The target is a DUF892 family protein from Actinomycetota.

Target sequence: MNTSPSIDSILEGVIMTIDDEIIPALDNPKAHASAQMIQSLLQGLRQTLPVFDASLVDEHNDMIRTLRDAAAALGDAAGPAADRVRERAQTFGSWSDLPAPSDRDDVVAAHTELGRAIEASFLDLDELQRAGVGAADDAVQVIRTHLGPRYVREAATIMVGEGMLGRN

Starting minibinder: MLTDEEAEELLEEALKELENSPRRRFYRREFRWGFELLKEQGLSANARRFQIFLFRRRIRRIR

Predicted complex (target, then binder):
């Protein structure tokens, strides 16, 4: 028996309240623009909720591969930063692809840990680039290939909320 | 509606919050790269404003 509103219904109610009660009361152009941005974000969230779990699966599996491939691109370069990049590839690169346990909190925790590992390896690769290690350039490109589509999807959330293209 | 110039100002304002971070050079480079990527992909200034908002929130978590 469902006795609580769905997440989508809650978001719809918030959007309606902003539209009906808040925006008509605003007389500041910046506040008005901010309220519209908040509504666009909420509408974008409604559109991403149905596919959110699939996105976590895809990102999880792609982060495991990215950590492996960055270390492979780095090769046998010497030094503590290079050792840390290879160590993360050994540790996290051996993780299983999803689906694993169905607990949403476990999936989110694993995604967070993988994301921290990606960032830590990116920082180590930046150190290697500054030290003149040429192989680090290829390894950084592996990480950027992973990140680019993520940034585009995240930004597109607001475009969905504003309509198909979100043009200015 | 945001112009590209206004989006640049918002990005630089957000990046100033990294001023005292020991890794500010790295994060400035990577946030700039992400911003330019979205511009090259044709995303609107409002979509880029949203990404700057997320960068700003992340910067506050980094410190």
């Amino acid at each position: 028996m469902n006795t609580s509103p769905s997440i989508d219904s809650i978001l719809e109610g918030v959007i309606m309240t902003i539209d009906d009660e808040i925006i008509p009361a605003l007389d500041n152009p910046k506040a008005h623009a901010s309220a519209q941005m908040i509504q666009s974000l909420l509408q974008g969230l409604r559109q991403t909720l149905p596919v959110f779990d699939a996105s976590l699966v895809d990102e999880h599996n792609d982060m495991i591969r990215t950590l492996r491939d960055a270390a492979a691109a780095l090769g046998d370069a010497a030094g503590p930063a290079a050792d840390r990049v290879r160590e993360r590839a050994q540790t996290f690169g051996s993780w299983s692809d999803l689906p694993a346990p169905s607990d949403r909190d476990d999936v989110v925790a694993a995604h967070t840990e993988l994301g921290r590992a990606i960032e830590a390896s990116f920082l180590d690769l930046d150190e290697l680039q500054r030290a003149g290690v040429g192989a680090a350039d290829d390894a950084v490109q592996v990480i950027r290939t992973h990140l680019g589509p993520r940034y585009v999807r995240e930004a597109a959330t607001i475009m969905v909320g504003e309509g198909m293209l979100g043009r200015n | 509606m945001l112009t590209d110039e206004e989006a640049e100002e918002l990005l630089e304002e957000a990046l100033k919050e990294l001023e005292n971070s020991p890794r500010r050079r790295f994060y400035r480079r990577e946030f700039r790269w992400g911003f330019e990527l979205l511009k090259e992909q044709g995303l609107s200034a409002n979509a880029r404003r949203f990404q700057i908002f997320l960068f700003r929130r992340r910067i506050r978590r980094i410190r």

All structures and binding effects described here are computed rather than measured.

Provided G34A/F50R is present, the binder's hold on the target is predicted to tighten. In binder helix 2, Ala34 rests against target Tyr151, which glycine only grazed, and may also steady the helix. In helix 3, Arg50 keeps phenylalanine's contact with target Leu41, trades Ile158 for Ser40 and hydrogen-bonds to the target's Ala156 backbone. Either mutation could be responsible, and both are carried forward.

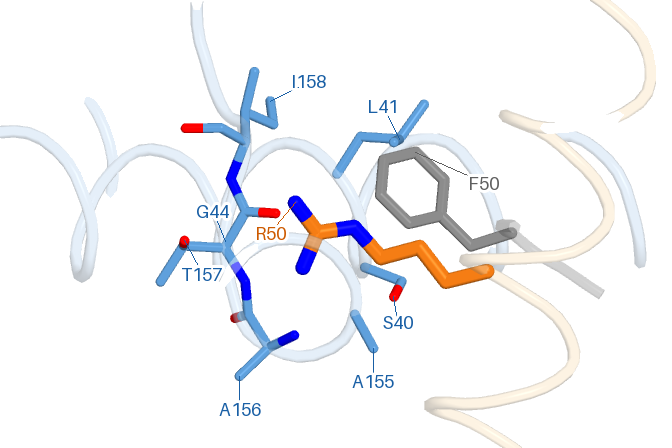
F50R near target Ser40, Leu41 and Ala156, with the old side chain gray, the new one orange and target residues blue. In every panel, a dashed line is a polar contact in that particular model; a bond that most other predictions lack is treated as absent in the text.

For binding to the target, R25M/F26Y is predicted to be very harmful. Met25 removes a positive charge near target Arg130 but finds no lasting contact. Tyr26 meets target Phe122, Leu123 and Asp126 as phenylalanine did, so its hydroxyl may be poorly suited to this partly hydrophobic patch.

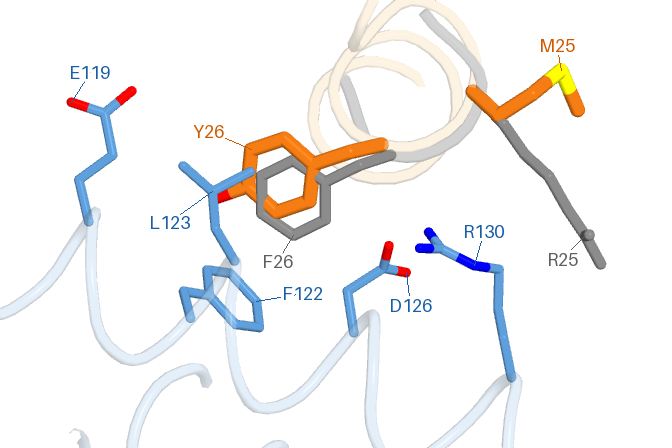
R25M/F26Y with target Phe122, Leu123, Asp126 and Arg130.

Model output for L38M/R50F shows greatly impaired binding. Met38 only skims target Tyr151, Val152 and Ala155, where leucine packed. Phe50 lies against target Leu41, Glu154 and Ile158 but cannot make arginine's backbone hydrogen bond, and the binder shifts. Either loss may matter.

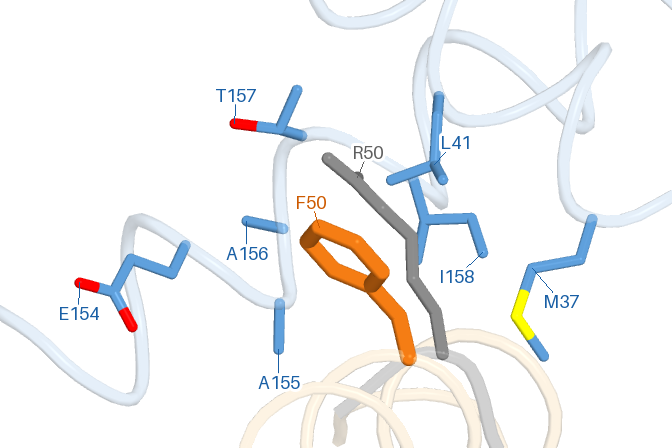
R50F with target Leu41, Glu154, Ala156 and Ile158.

With E30V/Q51M, predicted binding goes down sharply. Val30 touches target Tyr151 but gives up glutamate's salt bridge to Arg144 and packing against Phe122. Met51 keeps target Ala155 but loses the hydrogen bonds to its backbone and to Glu154. The binder moves, and hydrophobic contact seems a poor substitute for these polar links.

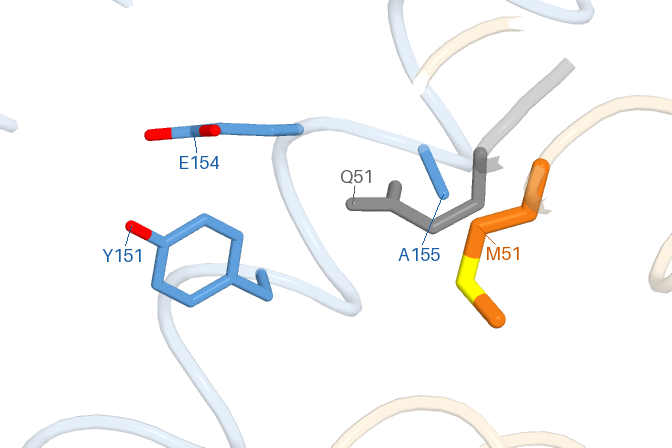
Q51M with target Tyr151, Glu154 and Ala155.

If the binder is given F53H/R61E, it is expected to bind about as well as before. These helix 3 positions release target Leu41 and Arg167, respectively, and the pose changes, suggesting that neither contact is essential. The pair is not kept.

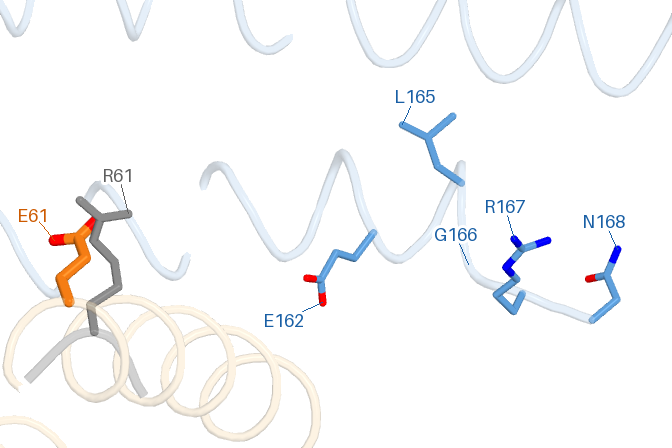
R61E with target Glu162, Arg167 and Asn168.

Computed affinity after F26I/R49V stands far below that of the best design so far. Ile26 retains target Leu123 and Asp126 but loses Phe122, while Val49 drops arginine's contact with target Met37. A shorter, branched side chain at binder position 26 may be unable to replace packing between aromatic rings.

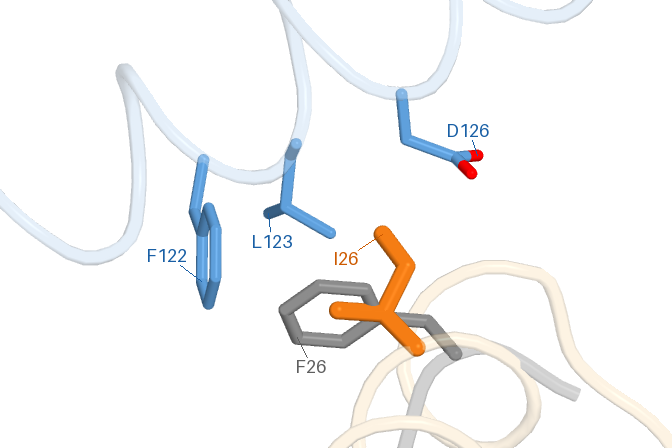
F26I with target Phe122, Leu123 and Asp126.

With L38F/R50F present, the binder's modelled hold loosens greatly. Phe38 keeps target Tyr151 and Ala155 but loses Val152. Phe50 reaches only target Ile158, forfeiting arginine's packing and its bond to the Ala156 backbone. The binder shifts and its Gln51 also loses hydrogen bonds, so the cost may extend beyond the mutated sites.

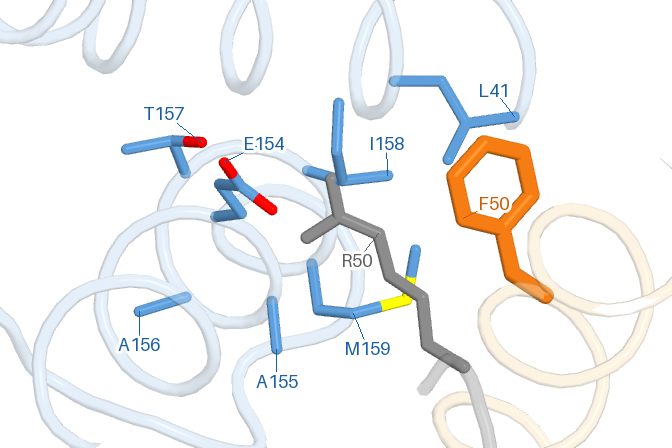
R50F with target Leu41, Ala156 and Ile158.

For binding to the target, L37Y/L38M is predicted to be beneficial. In helix 2, Tyr37 covers target Gly148 and Val152 as leucine did, while Met38 keeps only target Tyr151. Binder Trp33 gains target Gly148, binder Leu43 gains target Val152, and binder Gln51 moves its backbone hydrogen bond from target Ala155 to Tyr151. A broad ring may suit the surface left open by glycine. Both mutations are carried forward, although L38M earlier belonged to a losing pair.

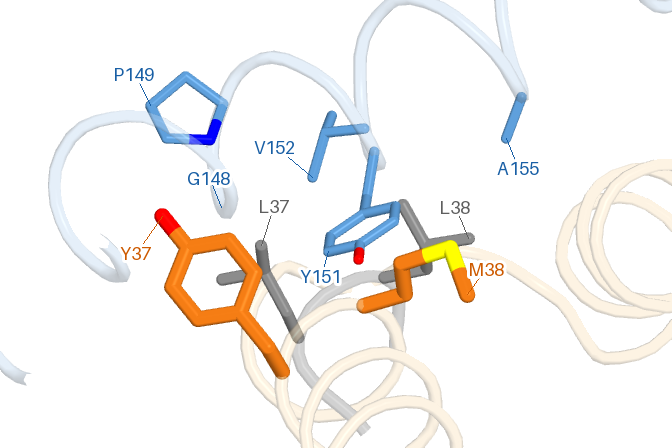
L37Y/L38M with target Gly148, Tyr151, Val152 and Ala155.

Model output for Y27Q/E30Q indicates impaired binding. Gln27 loses tyrosine's packing and hydrogen bond with target Glu119. Gln30 stays against target Phe122 but hydrogen-bonds to Arg144 in place of Tyr151, and the binder repositions. Polarity alone apparently does not preserve these helix 2 attachments.

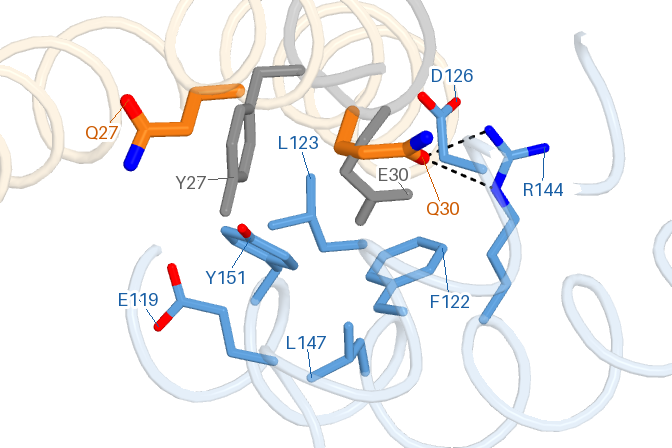
Y27Q/E30Q with target Glu119, Phe122, Arg144 and Tyr151.

With N46Q/R50Y, predicted binding stays about where it was. Gln46 loses asparagine's contact with target Glu162. Binder Arg50 by now only brushes the target, whereas Tyr50 lies against target Leu41, Glu154, Ala155 and Ile158 and hydrogen-bonds to the Met159 backbone. The added contact brings no net gain, and neither mutation is kept.

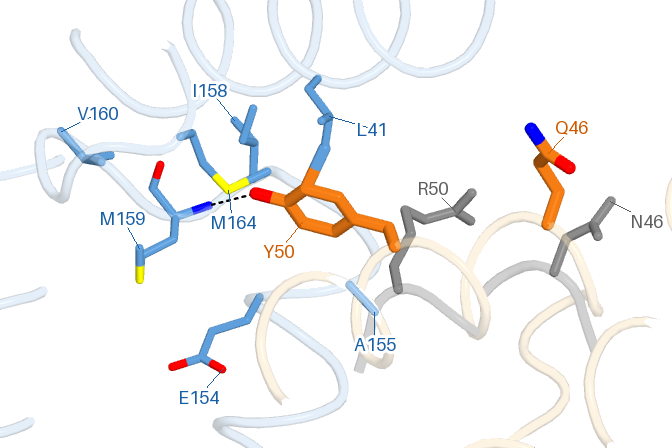
N46Q/R50Y with target Leu41, Glu154, Ile158 and Met159.

If the binder is given R23N/L54R, it is expected to bind better. Loop residue Asn23 touches target Leu123 as arginine did. Arg54 exchanges leucine's contact with target Ile158 for packing against Glu154 and a hydrogen bond to its backbone. The binder shifts, and its Arg50 bonds to the backbone of target Ala155. Long hydrogen-bond donors plausibly suit the carbonyls near the end of this target helix. Both mutations are carried forward.

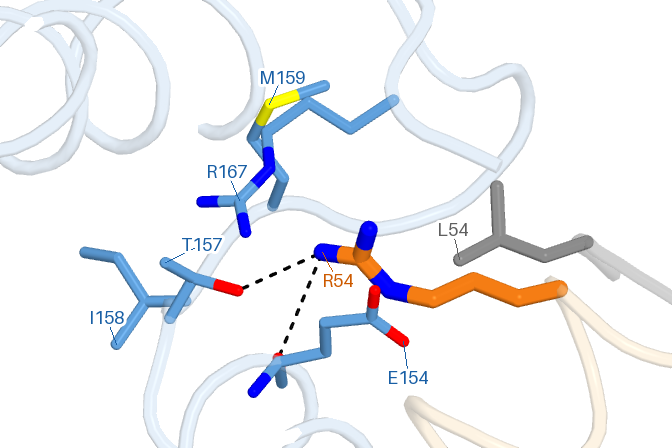
L54R with target Glu154, Thr157 and Ile158.

Predicted affinity after F26Y/W33L stands far below that of the best design so far. Tyr26 keeps phenylalanine's neighbours, but Leu33 scarcely reaches target Arg144, whereas tryptophan spanned Arg144, Gly148 and Tyr151. Losing that broad ring is a likely cost, though this round cannot separate it from the added hydroxyl.

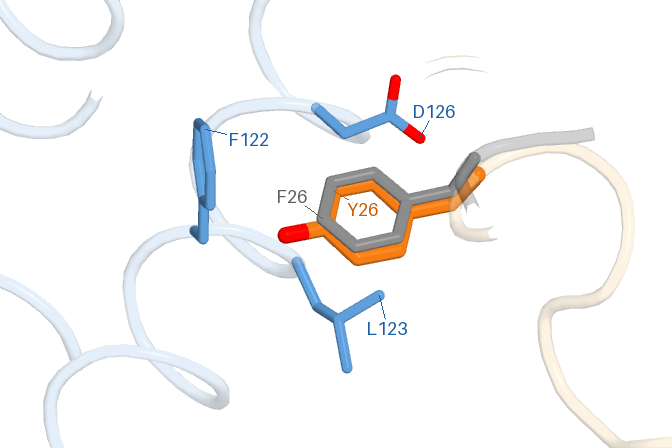
F26Y with target Phe122, Leu123 and Asp126.

Provided N23Y/Y37E is present, the binder's hold is predicted to loosen greatly. Tyr23 maintains the contact with target Leu123. Glu37 loses target Val152 and only grazes Gly148, suggesting that a carboxylate is a poor replacement for a ring on this nonpolar surface.

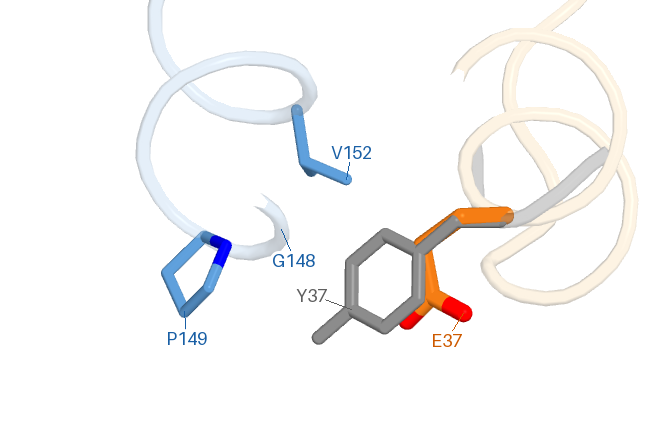
Y37E with target Gly148, Pro149 and Val152.

For modelled binding, A47M/R58L is largely inconsequential. Met47 reaches target Ala156, where alanine only skimmed Ala155. Leu58 gives up arginine's salt bridge to target Glu119 and hydrogen bond to Tyr151. Those links may be dispensable, or the new packing may offset their loss. The pair is not kept.

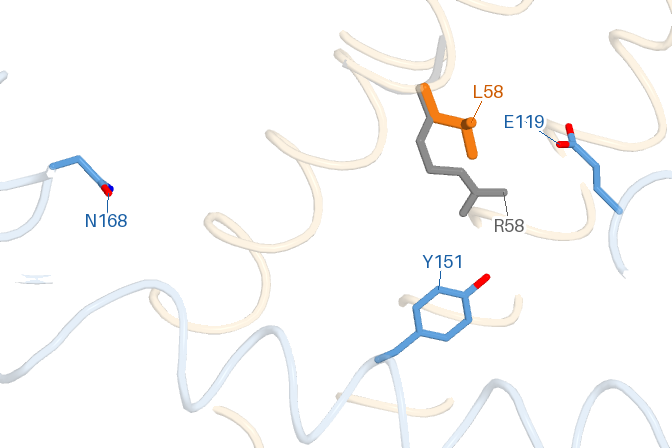
R58L with target Glu119 and Tyr151.

Model output for Q51L/R57Q shows impaired binding. Leu51 still touches target Tyr151 but cannot hydrogen-bond to its backbone or to Glu154. The binder moves, and its Phe55 leaves target Tyr151. Binder position 57 has no stable contact before or after, which makes position 51 the likelier cause.

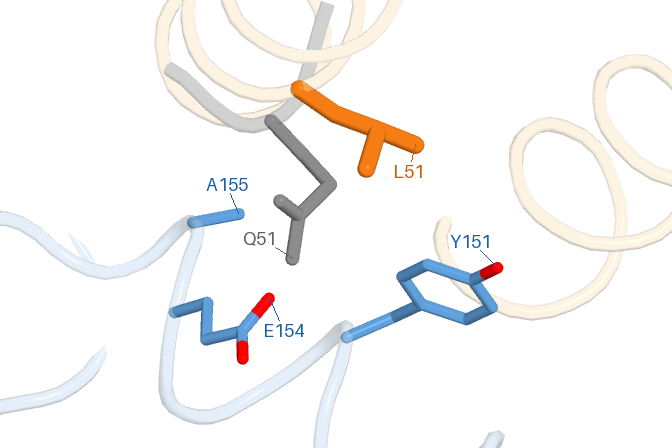
Q51L with target Tyr151, Glu154 and Ala155.

With F26Y/A47V, predicted binding goes down. Val47 meets target Ala155 more fully than alanine did, and Tyr26 retains target Phe122, Leu123 and Asp126. The contacts do not explain the decline, though its recurrence with F26Y casts suspicion on the hydroxyl.

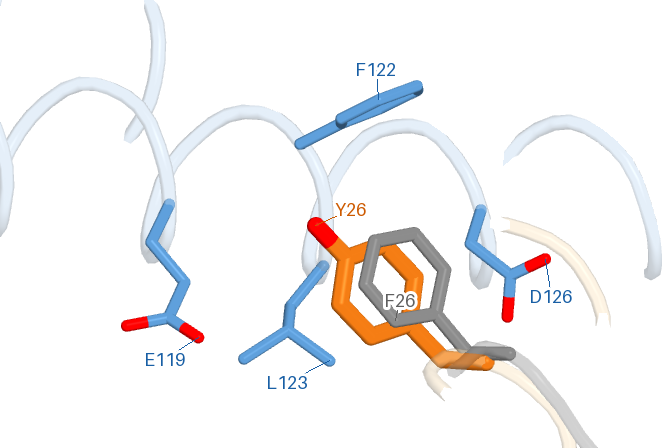
F26Y with target Glu119, Phe122, Leu123 and Asp126.

If the binder is given Q51F/F55Y, it is expected to bind worse. Both positions still lie against target Tyr151, but Phe51 lacks glutamine's hydrogen bonds to target Glu154 and the Tyr151 backbone. Binder Glu30 also switches from target Tyr151 to Arg144. Packing alone again seems insufficient at position 51.

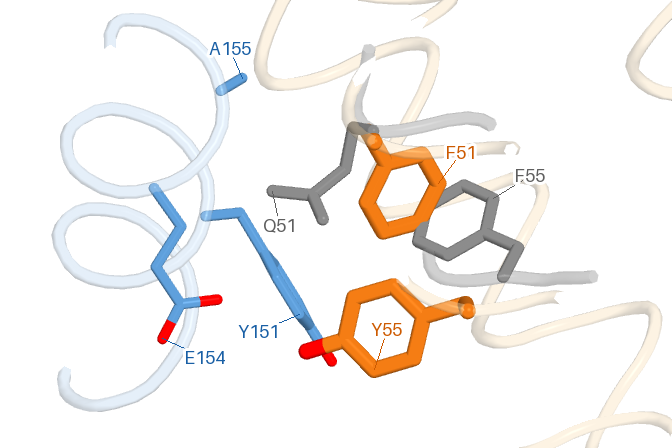
Q51F/F55Y with target Tyr151, Glu154 and Ala155.

Computed affinity after A34Y/R54I stands far below that of the best design so far. Tyr34 reaches beyond target Tyr151 to Leu147 and Gly148, but the binder shifts and its Trp33 loses target Gly148 and Tyr151, which suggests crowding. Ile54 also surrenders the backbone hydrogen bond and most of the contact with target Glu154.

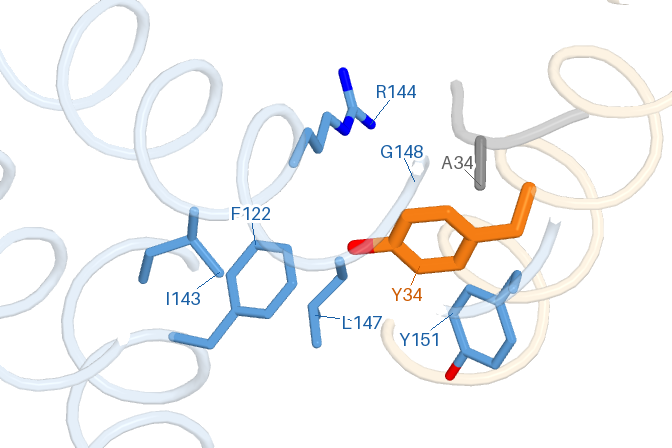
A34Y with target Leu147, Gly148 and Tyr151.

With R29I/R54E present, the binder's predicted hold loosens. Ile29 removes a like charge near target Arg144 but also the salt bridge to Asp126. Glu54 detaches from target Glu154, perhaps through repulsion. The pose changes, and binder Arg50 loses its bond to the backbone of target Ala155.

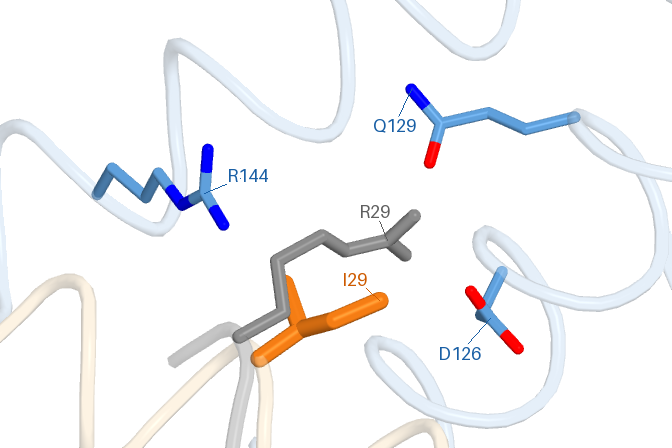
R29I with target Asp126, Gln129 and Arg144.

The best design overall carries R23N/G34A/L37Y/L38M/F50R/L54R. It is predicted to bind far better than the starting design, and its interface is modelled with confidence.

Final minibinder: MLTDEEAEELLEEALKELENSPNRRFYRREFRWAFEYMKEQGLSANARRRQIFRFRRRIRRIR

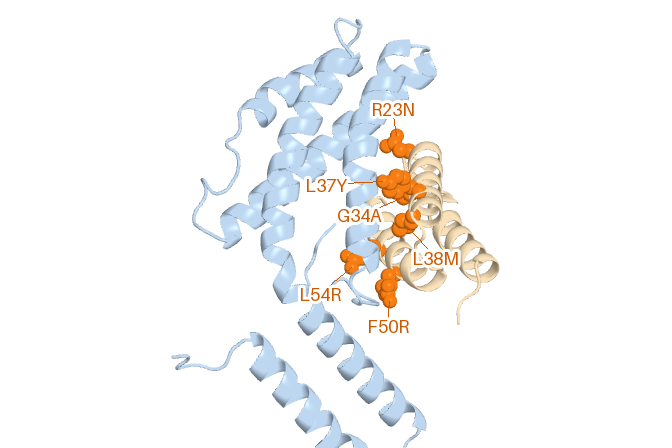
The final complex, with the target pale blue, the binder pale orange and side chains that differ from the start as orange spheres.

The predictions favor a binder whose helix 2 covers the target around Phe122 and Leu123 and along Gly148, Tyr151 and Val152. Because mutations come in pairs, each single-site preference is an inference. On the binder, they point to phenylalanine at 26, broad aromatic rings at 33 and 37, and a small alanine at 34, with methionine accepted at 38 beside Tyr37. Polar links flank this packing, joining binder Tyr27 to target Glu119, binder Arg29 to target Asp126, and binder Glu30 to target Tyr151 or Arg144.

In helix 3, the predictions favor hydrogen-bond donors facing the target backbone at Tyr151, Glu154 and Ala155, supplied by binder Gln51, Arg54 and Arg50, although tyrosine is tolerated at 50. Binder positions 46, 53, 58 and 61 appear more forgiving. The predictions disfavor tyrosine or isoleucine at 26, a smaller residue at 33, bulk at 34, acidic residues at 37 or 54, phenylalanine at 50, and hydrophobic replacements for the polar side chains at 29, 30, 51 and 54.